# Substitutions in a minibinder against CheW

The target is CheW, a coupling protein of bacterial chemotaxis, from a Rhodospirillales bacterium.

Target sequence: MTERNALVATDAARPPAHGLEQEYVTMTVGGHWFGVPVLKVQDVLGHQRVAQVPLASPIISGSINLRGRIVTVIDLHRRLRLPPSDKPGMNVVVECKGELYSLMIDSVGEVTSLLMERFEPLPTTMDALWRSVADGVFRLDGSLLIILDIEKLLDGDAFASVHVT

The site is mostly strand, taking in target Glu23, Val25, Gln42 to Val44, Val108 to Val111 and Ser113. Val38 and Leu39 are helical, while Arg4 and Val41 lie in loops.

The starting binder, 65 residues long: SDDDFPAILVARDGDDKFLLYRKDDIVKVFFNGKKIGEIPFEEIKNLSRDEILERAKEVLKEYLQ

In silico complex, binder last:
Amino acid sequence: MTERNALVATDAARPPAHGLEQEYVTMTVGGHWFGVPVLKVQDVLGHQRVAQVPLASPIISGSINLRGRIVTVIDLHRRLRLPPSDKPGMNVVVECKGELYSLMIDSVGEVTSLLMERFEPLPTTMDALWRSVADGVFRLDGSLLIILDIEKLLDGDAFASVHVT
Amino acid sequence: SDDDFPAILVARDGDDKFLLYRKDDIVKVFFNGKKIGEIPFEEIKNLSRDEILERAKEVLKEYLQ
């Protein structure tokens, strides 16, 4: 009986698998899993004290100064119409059309590589607002990872409609 | 000692952006959105920010060979 198990029973001559992979930062908002491409992520910060922005849309929490640049903070609970969080959020900084935004979220999960062949269209039963800001999904361990479209998520026209009274 | 090494650290050298993600005892290194290698956490955990950046650049150099 050998003291060590080896993987010699596998086809060692088989070339490495090569597939199209994309890298994602995963995060939680209101108990749901979302992902953004690593390429889009400019920084990840803990809780930030934000400067208030008068007359801003309710989904804007304020702004922060990040290395001399103004970063608009987006409350993703409000953007996705989820119940408010009562805990300090984390911040995932992204760039959209040359401007910096911080996505205020509950927690940062894993950074992972996913095979694009497993990327699925959005379920037609998904919340219509979420479908309007997402690209598609991955099914992981019985959970749904929803890939956000940063440009749709940060569309200023969507912010303006929330402010109407 | 910091048992609170961040799960994700972003380090910059000019326009070059490194993202380091710690999972357990492995740190995955990404350069401009692409995974370029891994570093054992034991090599990283006590490094200064500047030392981490230099280590990430070494990973990139190996990747480009």

Every structure and outcome here is computed, and none has been confirmed by experiment. Substitutions are always in the binder, and each mutant is made from and compared with the incumbent, the best design so far.

1. Q: Do Lys17 to Gln and Tyr21 to Ser weaken or strengthen the binder's predicted grip? A: They strengthen it, and this mutant becomes the incumbent. Both sit in the second strand. Lys17 hydrogen-bonded to the backbone of target Leu39 and Val41; Gln17 bonds to that of Val38 and Val41. Tyr21 lay against target Glu110 and Val111, whereas the small Ser21 touches Val111 and bonds to its backbone. Binder Ile8 also reaches target Val25, and binder Arg12 loses both a backbone bond to target Gln42 and its proximity to the like-charged Arg67. Neither substitution can take sole credit.

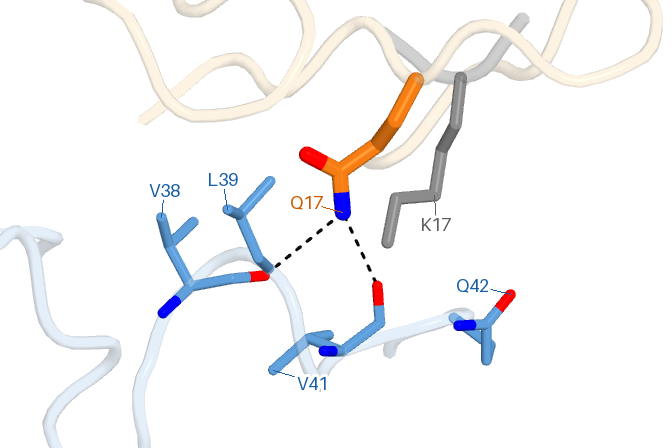
Lys17 to Gln near target Val38, Leu39, Val41 and Gln42, with the old side chain gray, the new one orange and the target blue. Each close-up shows one of several predicted models, with close polar atoms joined by dashes; the description keeps to bonds found in a majority of the models.

2. Q: Would Arg49 to Ala compromise the modelled hold on the target? A: Yes, it would. From the binder's helix, Arg49 forms a salt bridge with target Asp43. Alanine is short and uncharged and makes no lasting contact, so the missing charge pair probably explains the decline.

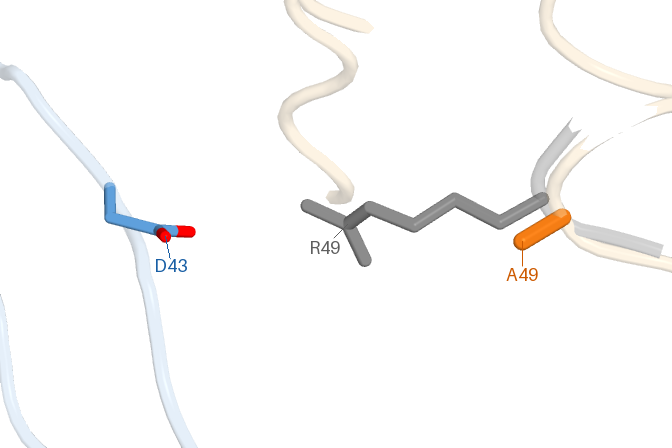
Arg49 to Ala, with target Asp43.

3. Q: Does Ala7 to Tyr push the predicted affinity up or down? A: Down. Ala7, in a loop, only grazes target Val108 and Gly109. Tyrosine instead rests on target Met90, and the binder shifts. Its Ile8 loses contact with target Val111, its Ser21 loses the backbone bond there, and its Arg49 nears the like-charged target Arg67. The ring seems to gain a peripheral contact at the expense of central ones.

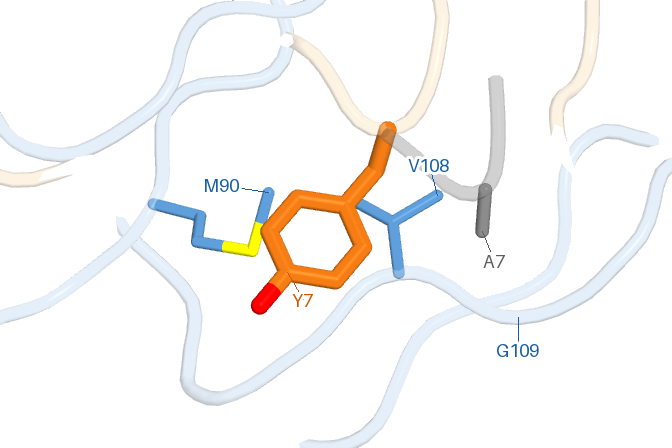
Ala7 to Tyr, with target Met90, Val108 and Gly109.

4. Q: Is the mutant with Val10 to Ala, Lys23 to Arg and Phe30 to Tyr predicted to bind worse than the incumbent? A: No, better, and all three are carried forward. Ala10, in the first strand, still touches target Asp43. Arg23, in the second, keeps the salt bridge to target Glu110 without the lysine's packing. Tyr30, in the third, lies against target Glu23 and Val111 as phenylalanine did, and adds a hydrogen bond to the Val111 backbone. Binder Lys28 now bonds to that backbone too. These bonds may help, though no substitution is isolated.

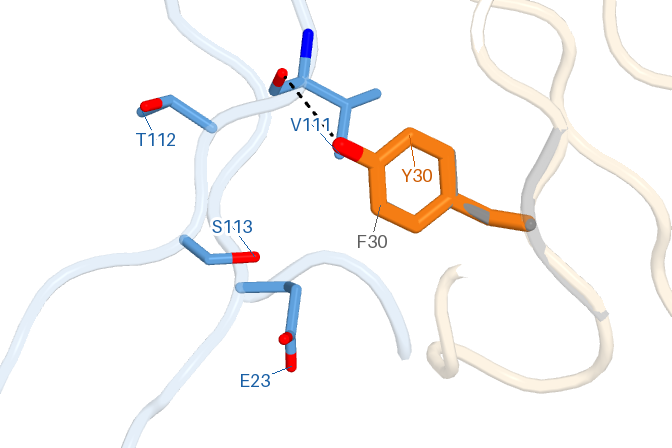
Phe30 to Tyr, the old binder laid onto the new pose, with target Glu23, Val111, Thr112 and Ser113.

5. Q: What do Ser21 to Tyr and Tyr30 to Phe do to the computed grip? A: They weaken it greatly, leaving no reliable bound arrangement. The pair removes the hydroxyls of Ser21 and Tyr30, both residues that bond to the backbone of target Val111. The starting binder docked with Tyr21 and Phe30, so their effect evidently depends on the surrounding sequence.

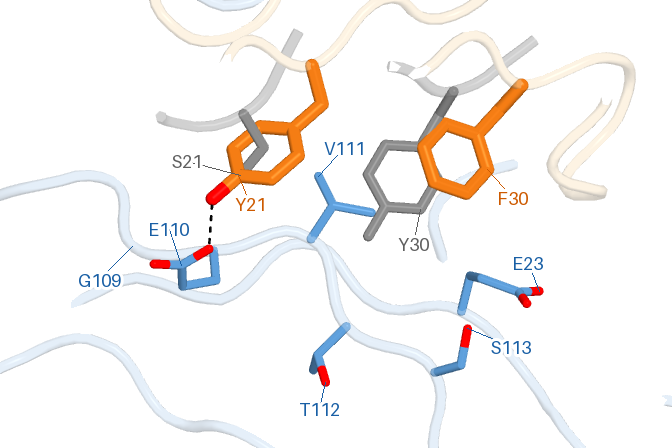
Ser21 to Tyr and Tyr30 to Phe, with target Glu23 and Gly109 to Ser113.

6. Q: Would Lys34 to Glu with Tyr63 to Phe loosen the predicted hold? A: Yes, they would. One reverses a charge in the fourth strand, and the other removes a hydroxyl from the helix. Neither position touches the target consistently before or after, so the contacts do not explain this result.

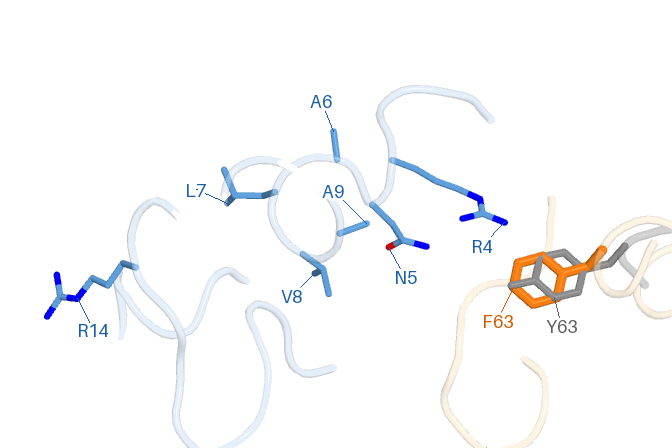
Tyr63 to Phe, with target Arg4 to Ala9 and Arg14.

7. Q: Which way do Ser21 to His, Tyr30 to Phe and Gly33 to His move the modelled affinity? A: Far down, with no dependable docking. Loop residue Gly33 only skimmed target Glu23, Val38 and Leu39, and histidine may not fit there. As in mutant 5, a ring also replaces Ser21 while Tyr30 loses its hydroxyl, putting their bonds to target Val111 at risk.

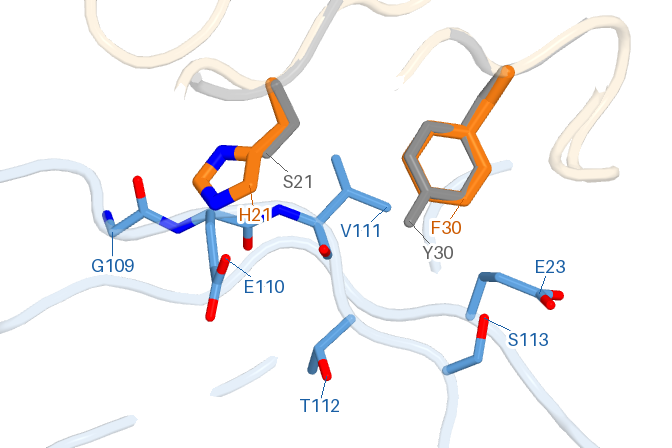
Tyr30 to Phe and Ser21 to His, with target Glu23 and Gly109 to Ser113.

8. Q: Is a mutant carrying Ala7 to Ile, Ile8 to Val and Asn32 to His a poorer binder in the prediction? A: Yes, much poorer, and its placement is uncertain. Ile8, in the first strand, nestled among target Val25, Val44, Val108, Glu110 and Val111. The loop residues Ala7 and Asn32 only brushed the target, Asn32 at Leu39. With both loops bulkier and position 8 smaller, this mutant alone cannot identify the cause.

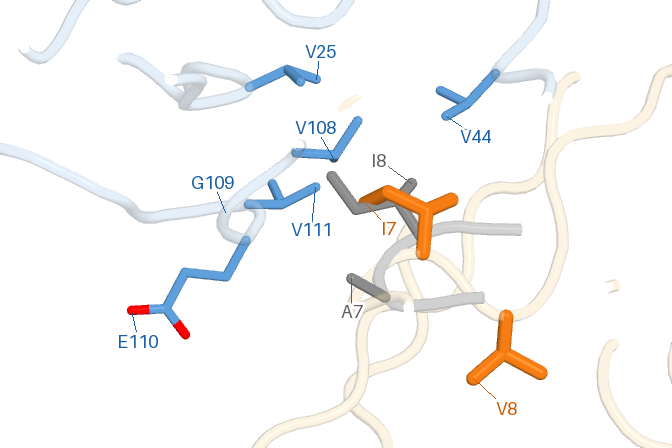
Ile8 to Val and Ala7 to Ile, with target Val25, Val44 and Val108 to Val111.

9. Q: Is the predicted grip weaker or stronger with Ile8 to Gln, Gln17 to Phe and Ile36 to Arg? A: Much weaker, and no convincing complex emerges. Gln8 would bring a polar amide into the target's valine cluster, and the Phe17 side chain cannot replace glutamine's bond to the backbone of target Val41. Ile36, in the fourth strand, had no regular target contact, though a charge there might disturb the binder's fold.

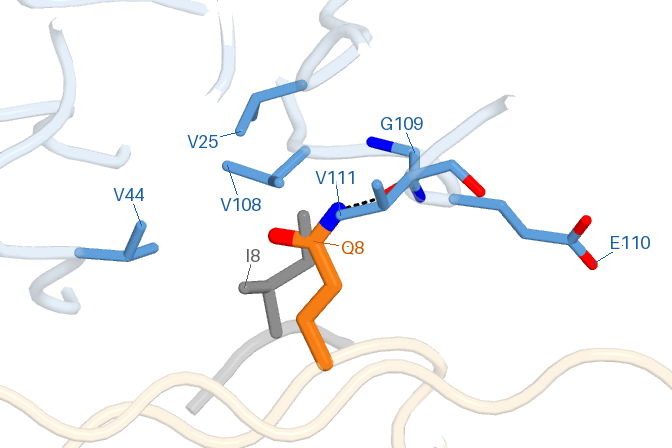
Ile8 to Gln, with target Val25, Val44 and Val108 to Val111.

10. Q: Would Ile8 to Tyr alone compromise the computed hold? A: Yes, severely, and the binder finds no clear position on the target. Isoleucine fitted against target Val25, Val44, Val108 and Val111. A long, rigid ring tipped with a hydroxyl is probably too large for that space.

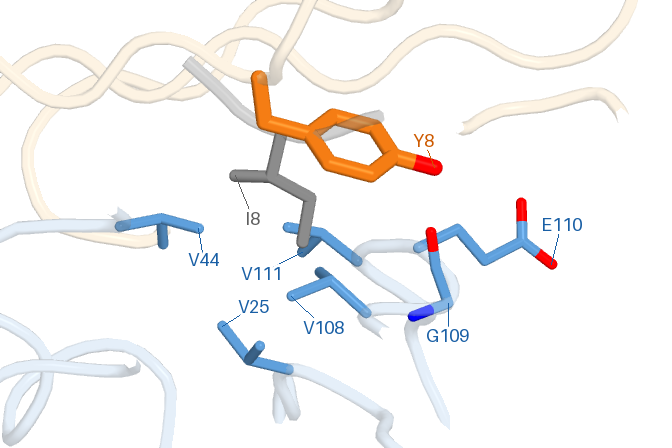
Ile8 to Tyr, with target Val25, Val44 and Val108 to Val111.

11. Q: Does Ile8 to Glu raise or lower the expected affinity? A: It lowers it sharply, again without a trustworthy complex. Glutamate would put a negative charge among the same target valines, close to target Glu110. The cost of shedding water and the repulsion between like charges could both contribute.

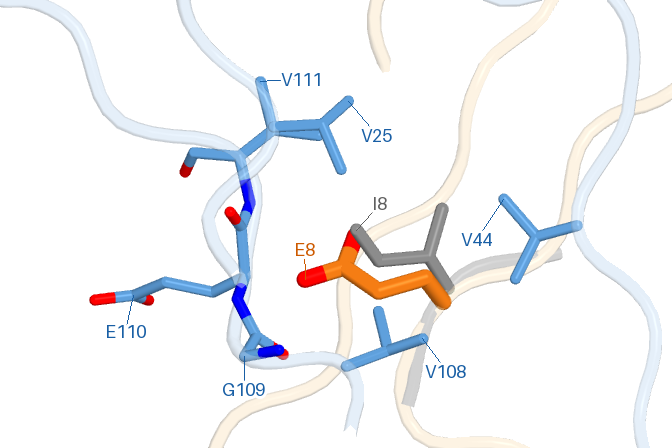
Ile8 to Glu, with target Val25, Val44 and Val108 to Val111.

12. Q: Is the Asn32 to Phe mutant predicted to bind less well than the incumbent? A: Yes, far less well. Asn32 hardly met target Leu39, while Phe32 leans on target Arg4 and the binder moves. Binder Leu19 gains contact with target Val41, but binder Tyr30 loses its bond to the target Val111 backbone. Like charges also approach: binder Arg12 with target Arg67, and binder Asp16 with target Glu3. As with Tyr7, a ring in a loop appears to draw the binder out of place.

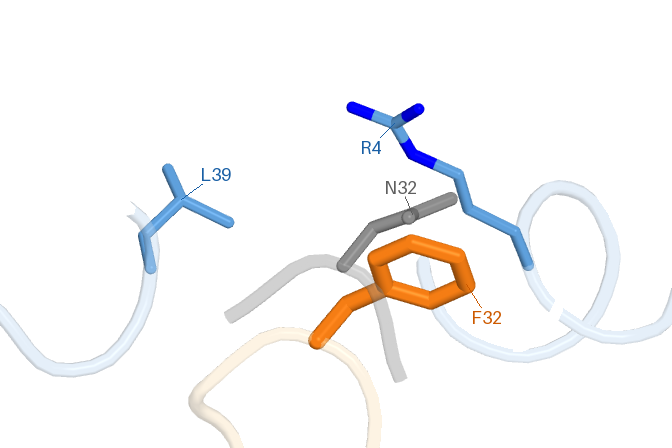
Asn32 to Phe, with target Arg4 and Leu39.

13. Q: Do Ala7 to Leu, Tyr30 to Ile and Gly37 to Tyr weaken or strengthen the modelled grip? A: They weaken it drastically, and no bound position is credible. Ile30 lacks the ring that covered target Glu23 and Val111, and its side chain cannot hydrogen-bond. Leu7 enlarges a loop residue beside target Val108, and Tyr37 adds bulk to the fourth strand where glycine had no lasting target contact. Any of these could be responsible.

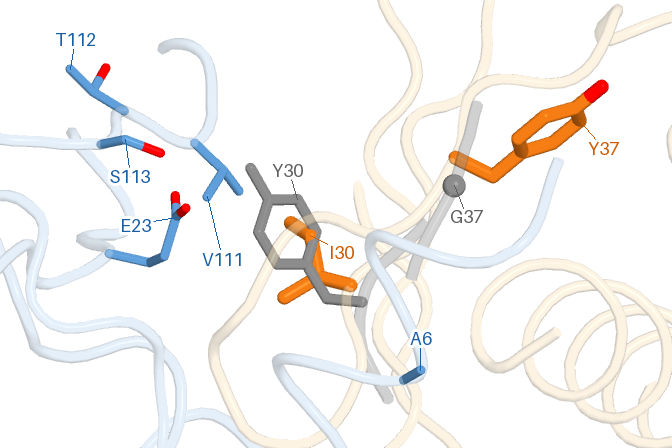
Tyr30 to Ile and Gly37 to Tyr, with target Ala6, Glu23 and Val111 to Ser113.

14. Q: Would Tyr30 to Ala by itself undermine the predicted hold? A: Yes, badly enough that the binder cannot be placed with assurance. A methyl group can supply neither tyrosine's packing against target Glu23 and Val111 nor its hydroxyl. This isolates the side chain at position 30 as important, without separating ring from hydroxyl.

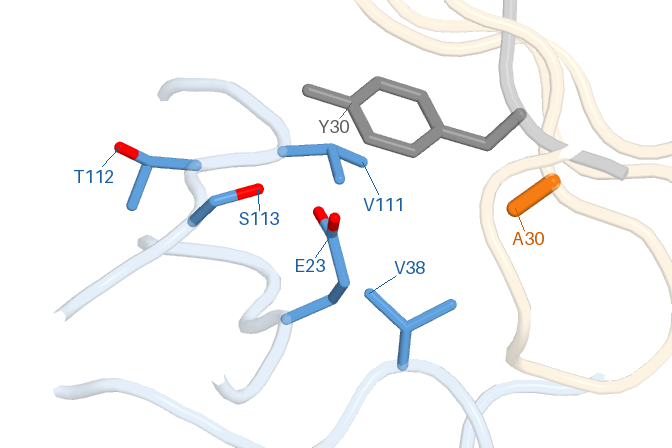
Tyr30 to Ala, with target Glu23, Val38 and Val111 to Ser113.

15. Q: Do Ala7 to Pro, Arg23 to Lys and Tyr30 to Phe push the computed affinity up or down? A: Neither, it seems, and the incumbent stays. Pro7 settles against target Val108, which alanine only grazed. Lys23 scarcely reaches target Glu110, so that salt bridge goes. Phe30 loses the backbone bond but still covers target Glu23 and Val111. The ring thus appears to matter more than the hydroxyl, although proline may be offsetting some loss. This also casts suspicion on the substitutions that accompanied Phe30 in mutants 5 and 7.

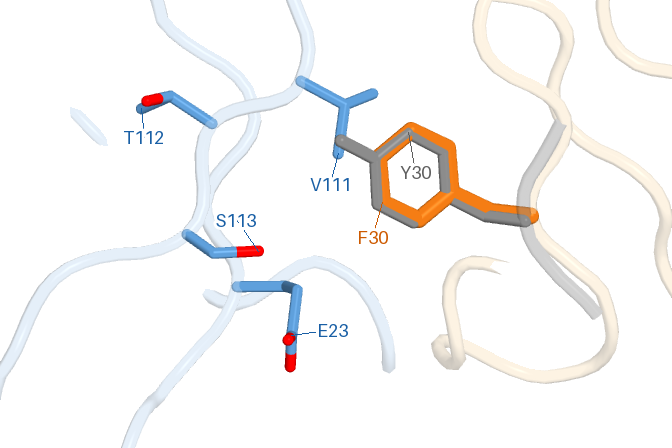
Tyr30 to Phe, with target Glu23 and Val111 to Ser113.

16. Q: Is the Ile8 to Val mutant worse than the incumbent in predicted binding? A: No, it is better, and it takes over. Valine, one carbon smaller, gives up target Val25 and Val44 but keeps Val108, Glu110 and Val111, while binder Leu19 gains contact with target Val111. A smaller hydrophobic residue may let the strands seat more comfortably. Mutant 8's decline therefore probably involved Ile7, His32 or both.

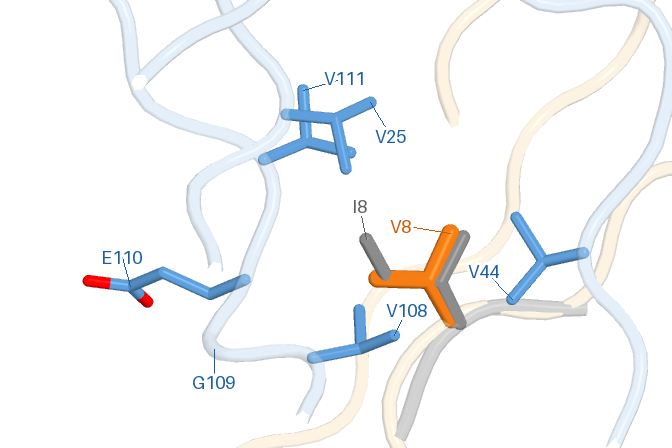
Ile8 to Val, with target Val25, Val44 and Val108 to Val111.

17. Q: Does Ser21 to Asn weaken or strengthen the predicted grip? A: It weakens it greatly, leaving the docking unresolved. Ser21 both touched target Val111 and bonded to its backbone. Asparagine can hydrogen-bond too, so polarity alone seems insufficient. Together with the tyrosine and histidine mutants, this suggests that serine's short reach suits the spot.

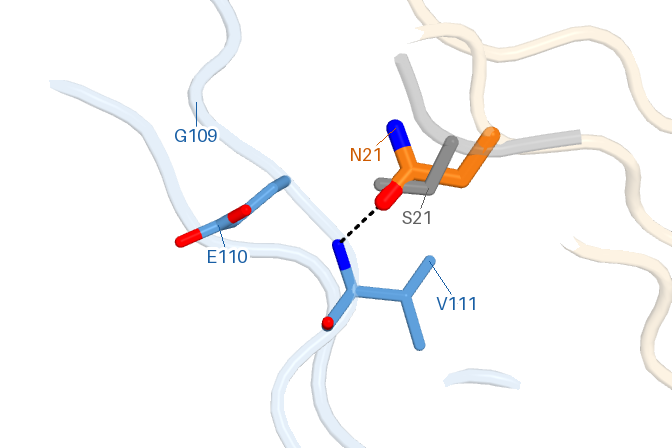
Ser21 to Asn, with target Gly109, Glu110 and Val111.

18. Q: Would Phe41 to Leu compromise the modelled hold? A: No, the hold tightens, and Leu41 is kept. This binder loop position has no steady contact with the target as either residue. Binder Arg49 does regain its salt bridge to target Asp43, which the incumbent lacked. Altered packing within the binder might position the arginine, but that link is only an inference.

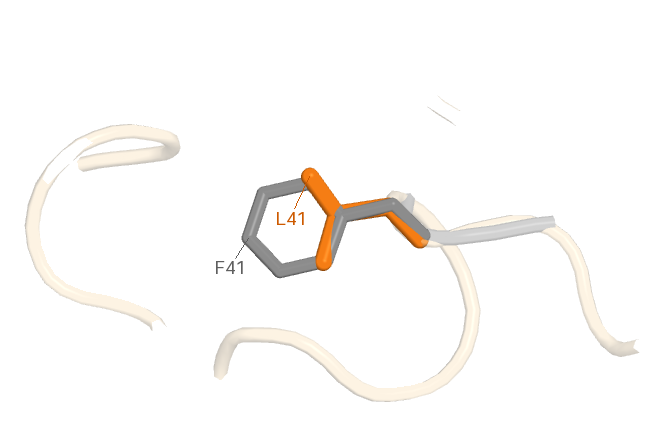
Phe41 to Leu, the old binder laid onto the new pose, with no target residue near enough to draw.

19. Q: Do Val8 to Ile, Arg23 to Lys and Tyr30 to Phe send the predicted affinity up or down? A: Down. Val8 now touches target Val44, Val108, Glu110 and Val111, and isoleucine adds Val25. Lys23 retains the salt bridge to target Glu110, while Phe30 keeps its packing but loses the bond to the target Val111 backbone. The result agrees with the advantage of valine in mutant 16, though the other substitutions may share the cost.

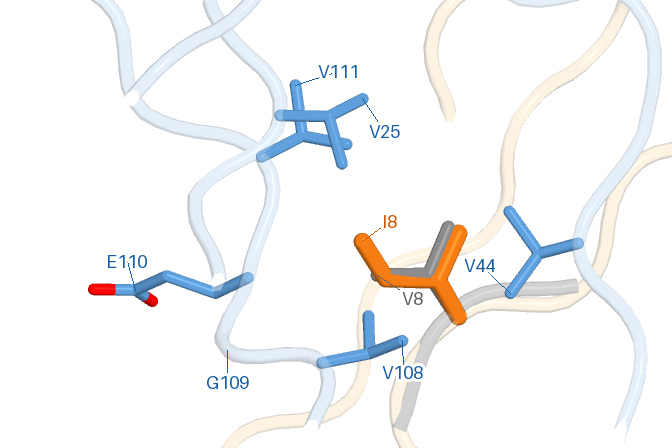
Val8 to Ile, with target Val25, Val44 and Val108 to Val111.

The best design overall is mutant 18, which has a confidently modelled interface and is predicted to bind far better than the start. It carries Ile8 to Val, Val10 to Ala, Lys17 to Gln, Tyr21 to Ser, Lys23 to Arg, Phe30 to Tyr and Phe41 to Leu.

Final sequence: SDDDFPAVLAARDGDDQFLLSRRDDIVKVYFNGKKIGEIPLEEIKNLSRDEILERAKEVLKEYLQ

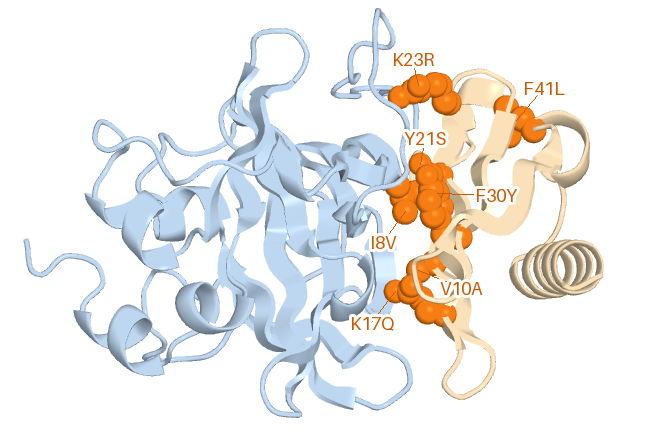
The whole final complex, target pale blue and binder pale orange, with side chains that differ from the start as orange spheres.

Against CheW, the predictions favor an interface centred on target Val111. Binder position 8 wants a compact hydrophobic side chain, preferably valine, against target Val44, Val108 and Val111, with binder Leu19 packing nearby. Position 21 is best served by serine, and position 30 by an aromatic ring over target Glu23 and Val111, with tyrosine adding a hydrogen bond. Binder Ser21, Lys28 and Tyr30 all bond to the Val111 backbone, while binder Gln17 bonds to that of target Val38 and Val41.

Around this centre, the models favor positive charges facing the target's acids: binder Arg49 for Asp43, and binder Arg23 and Lys28 for Glu110. They disfavor a bulky or charged residue at binder position 8, enlarging Ser21, removing the ring at 30, and aromatic residues at loop positions 7 and 32, where new contacts come with a displaced binder.